The target is bacterial heptosyltransferase I.

Target sequence: MLGPLGIKISAEQILNKKPFLFFNNENPQIYDFLHNDRKNIVLVVGSSWDSKNYPADKFVKIALALQQNCLVVWGSEQEREKADWMSAQSGNIQVMPRLDLNSLKALIARADLLIGNDSGPTHMAWALNRPSITIFGPTPIRMAYQTSINKVVKSSSIVNPYKLNRQDDSIKDIDENEVIELAKTLLHE

Starting nanobody, numbered sequentially along the chain: EVQLLESGGGLVQAGDSLRLSCAASGRTFVIKLMGWFRQAPGKEREFVAAIRLNNGKTYYADSVKGRFTISRDNAKNTVYLQMNSLKPEDTAIYYCAAVVRYYWDSPDDEDNYNYWGQGTQVTVSS

The two are predicted to dock like this:
């Protein structure tokens, strides 16, 4: 909003920004999925490329280890099928209804942490000043603004930002324990 | 592979209270929401109440708000329906039901419920 209005924003202002994504008239049913006594963690399981997707079974291992309220968001039918499979593995994993952008922003604004692939919903955490972990494989990590609360975990592959390799499946090799330990730090556990 | 067993039904007088229980067995860890529906003679089955097992959020039909309370005991895989100030129009077979997958957030839509108990009769005399 502020940036698209032609206002020049410095790198320092980006690092010390106030939240600038806003919402109203969100679907009030999203609040039915929140937990009052546990952390609410949004899991972003999809992206534009298959090789950018962290495996569903590793997301499940993260959710089982954290023992918090995990909320899976999805946009496509394939992503919904993955979300459903994850939810069947644990009572701590909930599949959100399909969310429009306004409802997604409202959900993220209530989240204690986002964990997800390099995709738009994960990057909204930065815009909403919410803690996040973005999981990177074949894309360059400079696509995310890293801060004290917005962290990255990258596979070991070397990425040429001028010639992306969509067949780079190294994201599958990222140890879920690396994500779990970072998540515990961000949740102050 | 979830089984639901209702208990606690019976014959009472108007103004009395009853507590129904629904014990879940089998693969109970997959259950997201449990609820109660009822069917009076000659009428369609209607929603009564539901509770989300992970966070305790409750839902009630307007006809029972303030009189009925749904609660859970996750350690026993059991939900309860406390029915106070019973009226003759509460007479019905009460069915326990469970949701293992929750897409569209309509706890009152019976098509969302995957498993059903056999029902327990509640009769409220004048």
């Amino acid at each position: 909003m502020l940036g698209p209005l032609g206002i020049k924003i410095s790198a320092e202002q980006i690092l010390n920004k106030k939240p600038f994504l806003f919402f109203n008239n969100e679907n009030p049913q999203i609040y039915d999925f929140l937990h009052n006594d546990r952390k609410n963690i949004v899991l972003v399981v999809g992206s534009s490329w298959d090789s950018k997707n962290y495996p569903a079974d590793k997301f499940v291992k993260i959710a089982l280890a954290l023992q918090q309220n995990c909320l899976v968001v999805w946009g496509s039918e394939q992503e919904r099928e993955k979300a459903d499979w994850m939810s069947a593995q644990s009572g701590n994993i909930q599949v959100m209804p399909r969310l429009d952008l306004n409802s997604l922003k409202a959900l993220i604004a209530r989240a204690d942490l986002l964990i997800g692939n390099d995709s738009g919903p994960t990057h909204m955490a930065w815009a909403l000043n919410r803690p996040s972990i973005t999981i990177f494989g074949p894309t360059p990590i400079r696509m995310a603004y890293q801060t004290s609360i917005n962290k990255v975990v990258k596979s070991s592959s070397i990425v040429n930002p001028y010639k992306l390799n969509r067949q780079d499946d190294s994201i599958k090799d990222i140890d879920e324990n690396e994500v779990i330990e970072l998540a515990k730090t961000l949740l102050h556990e | 592979e979830v089984q639901l067993l209702e208990s606690g039904g019976g014959l009472v007088q108007a103004g009395d209270s009853l507590r129904l229980s629904c014990a879940a067995s089998g693969r109970t860890f997959v259950i997201k929401l449990m609820g109660w529906f009822r069917q009076a003679p000659g009428k369609e089955r209607e929603f009564v109440a539901a509770i989300r097992l992970n966070n305790g959020k409750t839902y009630y039909a307007d006809s029972v708000k303030g009189r009925f309370t749904i609660s859970r005991d996750n350690a026993k895989n059991t939900v309860y329906l406390q029915m106070n100030s019973l009226k003759p129009e509460d007479t019905a077979i009460y069915y326990c039901a469970a949701v293992v997958r929750y897409y569209w957030d309509s706890p009152d839509d019976e098509d969302n419920y995957n498993y059903w108990g056999q029902g327990t009769q509640v009769t409220v005399s004048s």

All structures and outcomes here are computed, so the rankings reflect predicted interfaces and not measured affinities.

## Trial 1: Arg52 and Arg101

With lysine in place of Arg52 in CDR2 and tyrosine in place of Arg101 in CDR3, the binder ranks far worse than its parent, the best design so far. Arg52 originally rests against target Phe33, while Arg101 has no stable partner. The variant cannot be placed reliably on the target, and the effects of the two replacements cannot be separated.

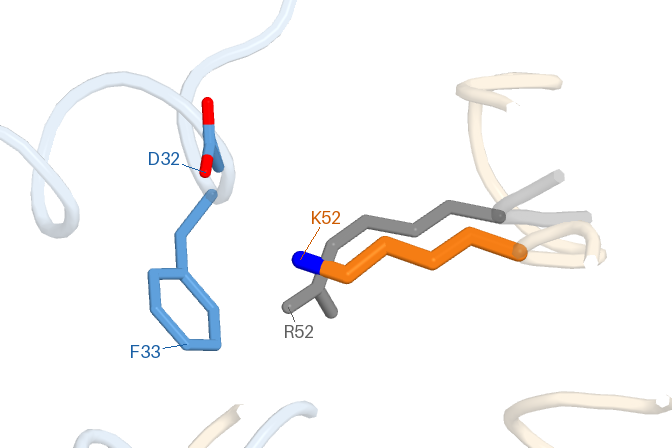
Lysine (orange) in place of Arg52 (gray), with target Asp32 and Phe33 (blue). Here and below, any dashes link polar atoms that lie close in one sampled model; the text counts only contacts that most of the models share.

## Trial 2: Tyr103

Serine in place of Tyr103 in CDR3 leaves computed binding about level, and the parent is kept. The tyrosine makes no persistent contact, and the serine only grazes target Phe33 and Val95. The aromatic ring therefore appears dispensable here.

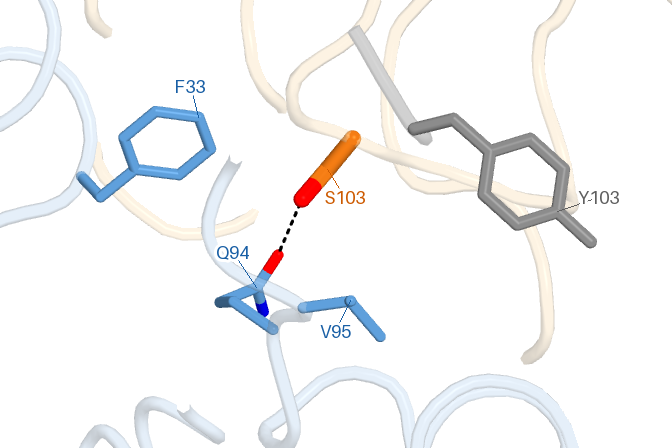
Serine in place of Tyr103, with the parent overlaid on the new pose near target Phe33, Gln94 and Val95.

## Trial 3: Arg52 and Tyr102

Threonine in place of Arg52, together with phenylalanine in place of Tyr102 in CDR3, scores far below the parent. Beforehand, Arg52 lies against target Phe33 and Tyr102 just reaches target Val95; afterward, no dependable binding mode emerges. A short, branched threonine may fail to reach Phe33, but loss of the tyrosine hydroxyl could also contribute.

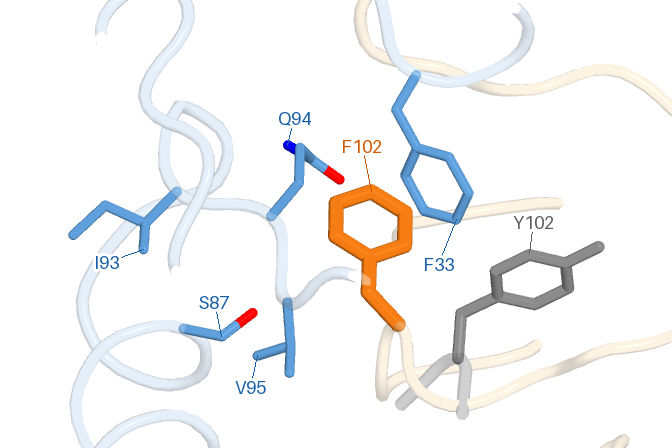
Phenylalanine in place of Tyr102, overlaid on the parent's pose near target Phe33, Ser87 and Val95.

## Trial 4: Tyr59

The predicted effect of phenylalanine in place of Tyr59 in CDR2 is strongly negative. Tyr59 sits against target Asp32 and hydrogen-bonds to it, whereas the variant's placement is uncertain. Because the replacement removes only the hydroxyl, that hydrogen bond probably matters: a bare ring has no comparable donor to offer an acidic residue.

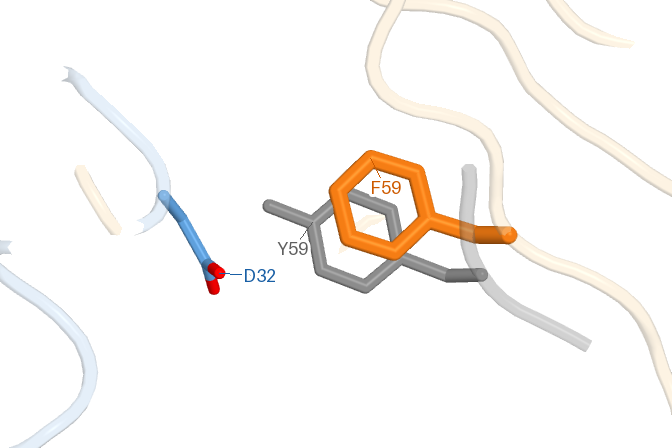
Phenylalanine in place of Tyr59, with target Asp32.

## Trial 5: Arg52 and Asp105

With tyrosine in place of Arg52 and glutamate in place of Asp105 in CDR3, computed binding goes down sharply. In the parent, Arg52 meets target Phe33 and Asp105 hydrogen-bonds to target Gln29. The variant yields no trustworthy complex, so it remains unclear whether the bulky ring, the longer acid or both are responsible.

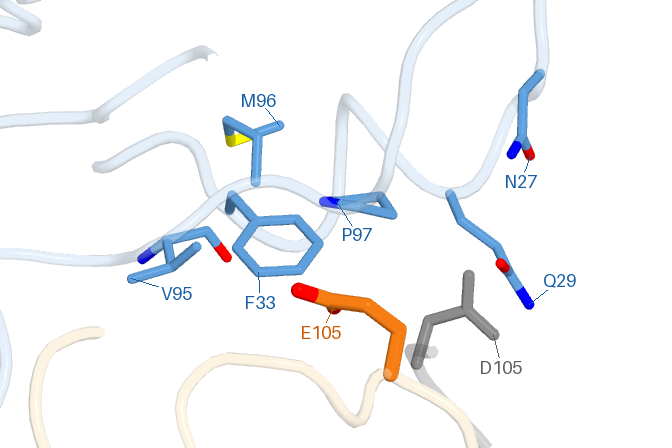
Glutamate in place of Asp105, overlaid on the parent's pose near target Asn27, Gln29 and Pro97.

## Trial 6: Tyr59

Lysine in place of Tyr59 ranks far worse, and the starting design remains the parent. Lysine could in principle pair with target Asp32, yet the prediction settles on no clear arrangement. Taken with trial 4, this suggests that Asp32 is best served by a hydroxyl held in position on a rigid ring.

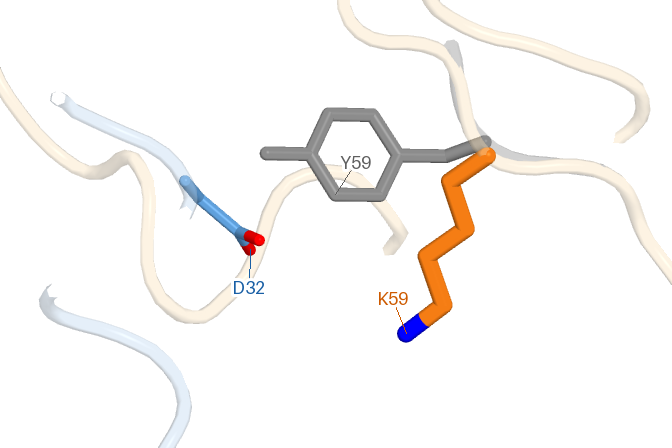
Lysine in place of Tyr59, overlaid on the parent's pose beside target Asp32.

## Trial 7: Phe29 and Asp105

With glutamine in place of Phe29 in CDR1 and glycine in place of Asp105, computed binding goes up, and both replacements are carried forward. The glutamine brushes target Ala88, Ser90 and Gly91, as the phenylalanine does, and also Ser87. Gly105 gives up the hydrogen bond to target Gln29 for a glancing contact, while binder Arg52 gains packing against target Asp32. A polar residue may suit the rim of the interface, or glycine may let CDR3 relax, but neither replacement is tested alone.

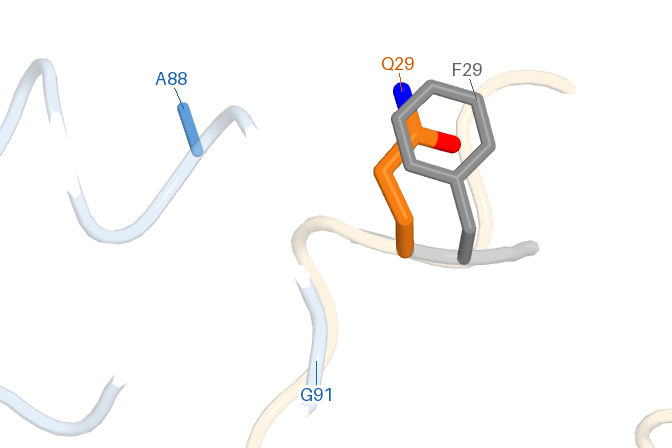
Glutamine in place of Phe29, with target Ala88 and Gly91.

## Trial 8: Arg52

Proline in place of Arg52 scores far below the new parent. The arginine lies across target Asp32 and Phe33, and the proline variant has no convincing docked position. Proline has little reach, lacks a backbone NH and restricts the chain, so it may both remove packing and distort CDR2.

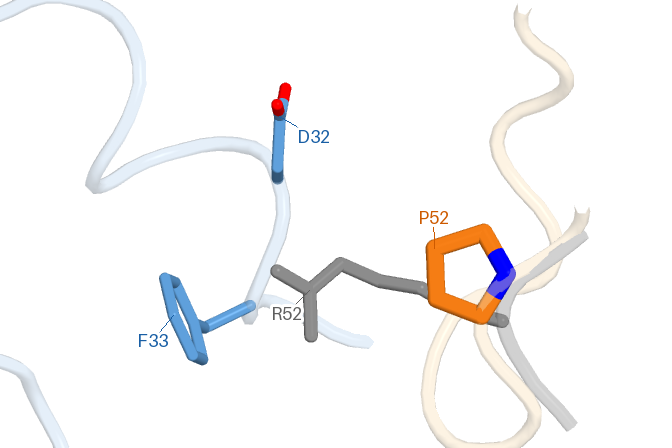
Proline in place of Arg52, overlaid on the parent's pose near target Asp32 and Phe33.

## Trial 9: Asn54

Phenylalanine in place of Asn54 in CDR2 has a positive predicted effect, and this variant becomes the parent. The asparagine hydrogen-bonds to target Asn69 and lies against Gln94. The phenylalanine instead nestles among target His35, Arg38, Gln68, Asn69, Gly91 and Asn92, preserving the backbone hydrogen bond to His35. Although these neighbors are largely polar, their carbon atoms offer a surface for a ring. The broader packing apparently outweighs the lost asparagine contacts and the withdrawal of binder Arg52 from target Asp32.

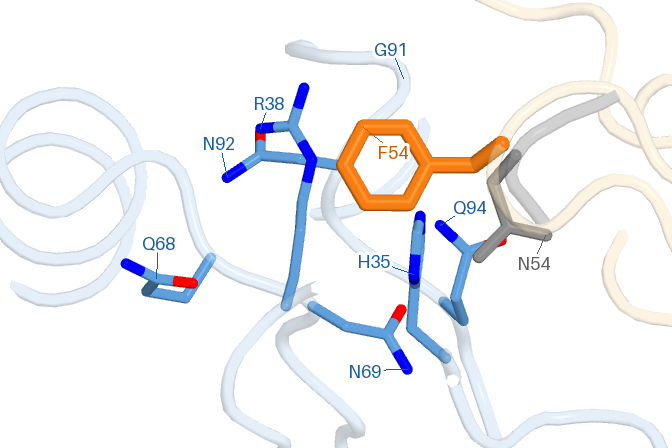
Phenylalanine in place of Asn54, with target His35, Arg38, Gln68, Asn69, Gly91 and Asn92.

## Trial 10: Tyr102 and Asn112

Glycine in place of Tyr102 and aspartate in place of Asn112, both in CDR3, rank about even with the parent and are not adopted. Tyr102 by now leans on target Trp74 and Val95, whereas glycine only skims Asp84 and Val95. Position 112 has no lasting contact in either form. The contacts do not explain why losing the ring costs so little.

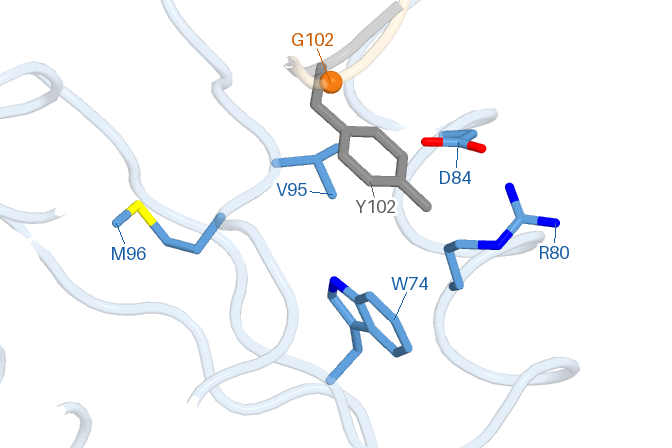
Glycine in place of Tyr102, with target Trp74, Asp84 and Val95.

## Trial 11: Lys57 and Trp104

A variant with tyrosine in place of Lys57 in CDR2 and phenylalanine in place of Trp104 in CDR3 ranks worse. Tyr57 stays against target Asp32 but exchanges a salt bridge for a hydrogen bond. Trp104 contacts target Trp74, Arg80 and Pro97; Phe104 contacts Trp74, Val95, Met96 and Pro97, and its backbone hydrogen-bonds to target Gln29. Either the lost charge pair or the smaller ring could account for the decline.

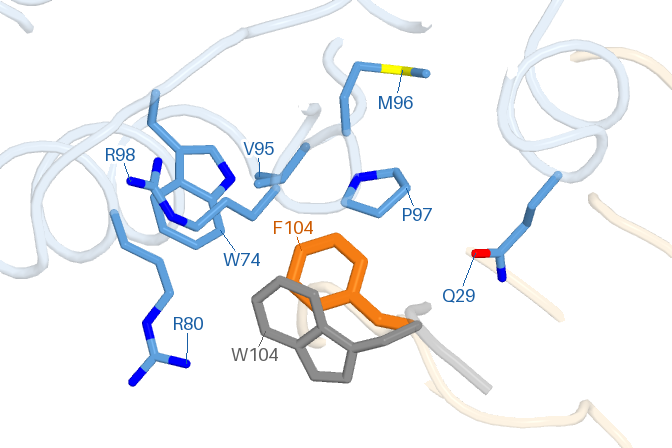
Phenylalanine in place of Trp104, with target Gln29, Trp74, Arg80, Val95, Met96 and Pro97.

## Trial 12: Lys32

Arginine in place of Lys32 in CDR1 sends computed binding down steeply. The lysine hydrogen-bonds to the target backbone at Ser87, Ser90 and Ile93, with further bonding and packing at Ser87. Arginine retains only the hydrogen bonds to Ser87, and binder Phe54 loses target Gln68. Since the charge is unchanged, geometry is the likely cause: a compact ammonium group can fit among converging carbonyls where a broad, flat guanidinium may not.

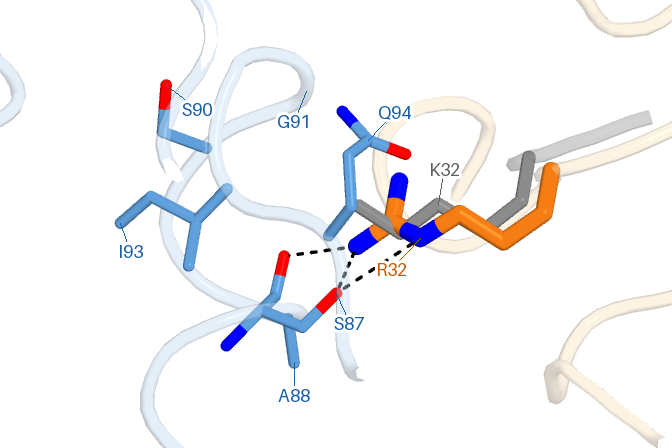
Arginine in place of Lys32, with target Ser87, Ser90 and Ile93.

## Trial 13: Arg27 and Tyr103

Lysine in place of Arg27 in CDR1, combined with glutamate in place of Tyr103, scores above the parent, and both are retained. Position 27 loses a faint contact with target Ala88, while position 103 shifts from grazing target Phe33 to grazing Arg80 and Pro97.

The larger changes occur elsewhere. Binder Arg101 gains a salt bridge to target Asp84 and packing against Arg80, binder Arg52 returns to target Asp32, and binder Tyr102 leaves target Val95. The benefit may thus come indirectly from a rearranged CDR3, though it cannot be assigned to either replacement.

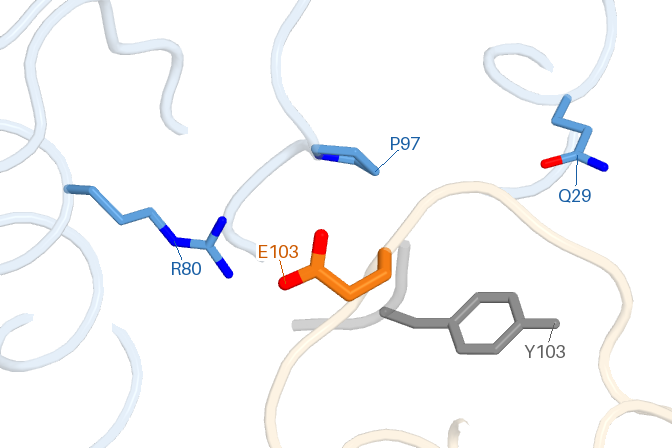
Glutamate in place of Tyr103, with target Gln29, Arg80 and Pro97.

## Trial 14: Glu103

For arginine in place of Glu103, the predicted effect is negative. The light contacts with target Arg80 and Pro97 disappear. So do the salt bridge from Arg101 to target Asp84, the backbone hydrogen bond from Tyr102 to target Arg80, and the packing of Trp104 against target Arg98. Another positive charge near Arg80 plausibly unsettles the surrounding loop.

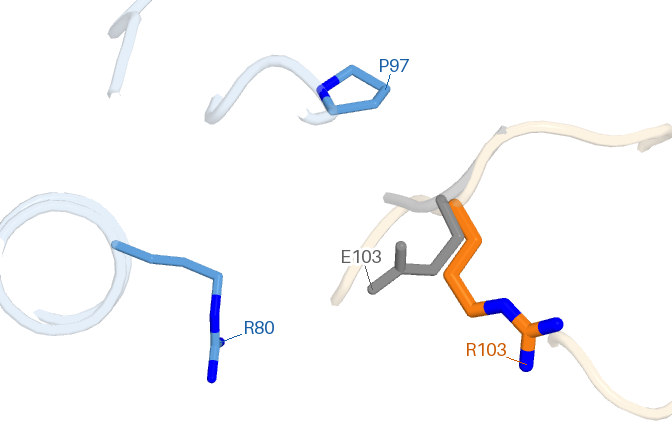
Arginine in place of Glu103, with target Arg80 and Pro97.

## Trial 15: Arg52

Histidine in place of Arg52 scores about the same as the parent, so arginine stays. Histidine keeps the contact with target Phe33 but not Asp32, and binder Tyr102 loses its backbone hydrogen bond to target Arg80. Arginine is evidently not essential. Fit against Phe33 may matter more than charge, although the lysine, threonine and tyrosine variants cannot confirm this because each carries a second replacement.

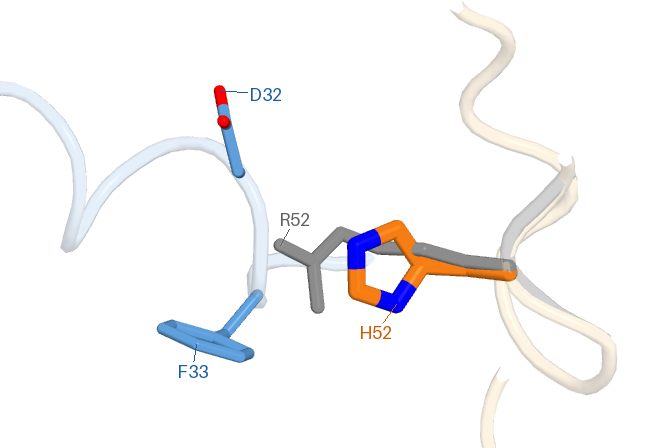
Histidine in place of Arg52, with target Asp32 and Phe33.

## Trial 16: Tyr102

With methionine in place of Tyr102, the design ranks better and becomes the parent. The tyrosine touches target Phe33 and Pro97 and bonds through its backbone to Arg80, whereas methionine keeps only Phe33. A flexible, sulfur-containing chain may fit that aromatic ring more comfortably, but the contacts alone do not explain the gain.

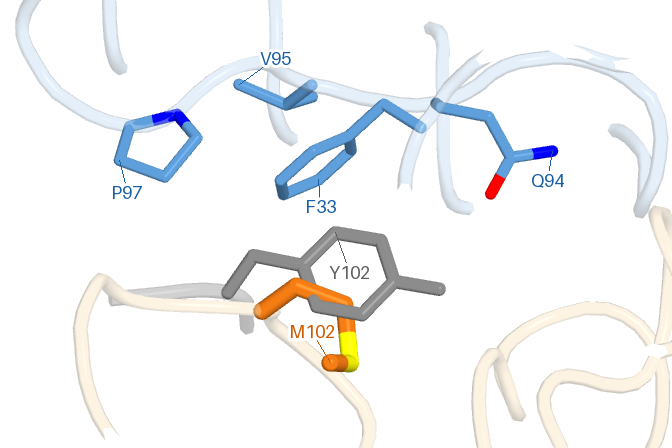
Methionine in place of Tyr102, with target Phe33, Val95 and Pro97.

## Trial 17: Tyr59 and Arg101

Given tryptophan in place of Tyr59 and lysine in place of Arg101, computed binding goes down. Trp59 still rests on target Asp32 but forms no hydrogen bond. Lys101 preserves the salt bridge to target Asp84 and avoids the arginine's close approach to positively charged target Arg80, but loses packing with Val95. Binder Arg52 also trades its packing against target Asp32 for a hydrogen bond to that residue's backbone. The missing Tyr59 hydroxyl is a plausible cause in light of trial 4, though it is not isolated here.

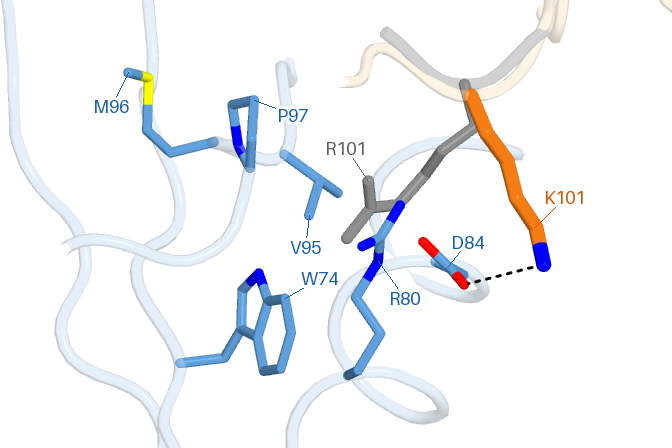
Lysine in place of Arg101, with target Arg80, Asp84 and Val95.

## Trial 18: Arg101 and Met102

Glutamate in place of Arg101 and isoleucine in place of Met102 together have a large negative predicted effect. Glu101 holds no stable contact, forfeiting the salt bridge to target Asp84, and Ile102 meets target Pro97 instead of Phe33. In CDR1, Val30 loses target Ala88, and Lys32 loses its packing with target Ser87 and its bond to that residue's backbone. Repulsion from Asp84, the branched isoleucine or both may displace the binder.

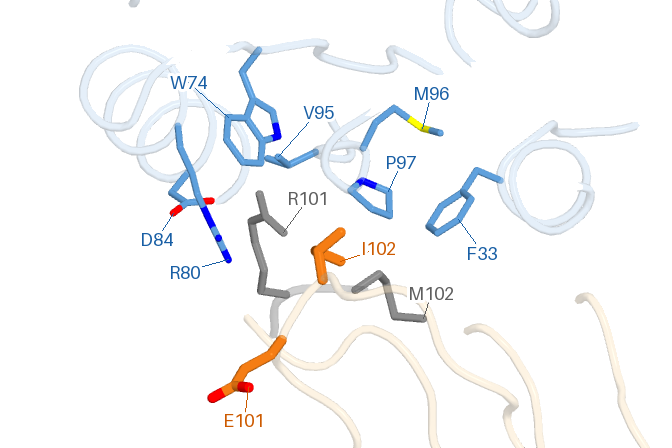
Glutamate in place of Arg101 and isoleucine in place of Met102, with target Phe33, Asp84 and Pro97.

## Final design

The best design comes from trial 16 and ranks far better than the start, with a confidently predicted interface. Its new residues are Lys27, Gln29, Phe54, Met102, Glu103 and Gly105.

Final sequence: EVQLLESGGGLVQAGDSLRLSCAASGKTQVIKLMGWFRQAPGKEREFVAAIRLFNGKTYYADSVKGRFTISRDNAKNTVYLQMNSLKPEDTAIYYCAAVVRMEWGSPDDEDNYNYWGQGTQVTVSS

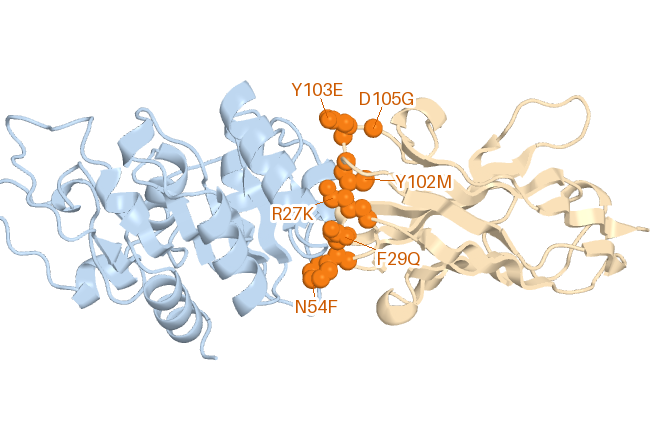
The final complex, with the target pale blue, the binder pale orange and the side chains that differ from the start as orange spheres.

## What the predictions favor

In CDR1, the predictions favor lysine at position 32, bonded to the target backbone at Ser87, Ser90 and Ile93, with Val30 alongside on target Ala88. In CDR2, they favor Tyr59 and Lys57 around target Asp32, arginine or histidine at 52 against target Phe33, and phenylalanine at 54 between target His35 and Asn69. Asn55, never varied, bonds to the target backbone at Asp32 and Leu34.

In CDR3, they favor a positive side chain at 101 facing target Asp84 and methionine at 102 against target Phe33. Trp104 spreads over target Asn27, Gln29, Ile30, Pro97 and Leu99 and bonds to the Arg98 backbone, while the Gly105 backbone bonds to target Gln29.

The clearest choices to avoid are arginine at 32 or 103, proline at 52, and phenylalanine or lysine at 59. Glutamate at 101 and lysine, threonine or tyrosine at 52 also look unfavorable, though only from paired replacements. At positions 32 and 59, preserving charge or ring shape is not enough, and predicted binding appears to depend on precisely placed hydrogen bond donors.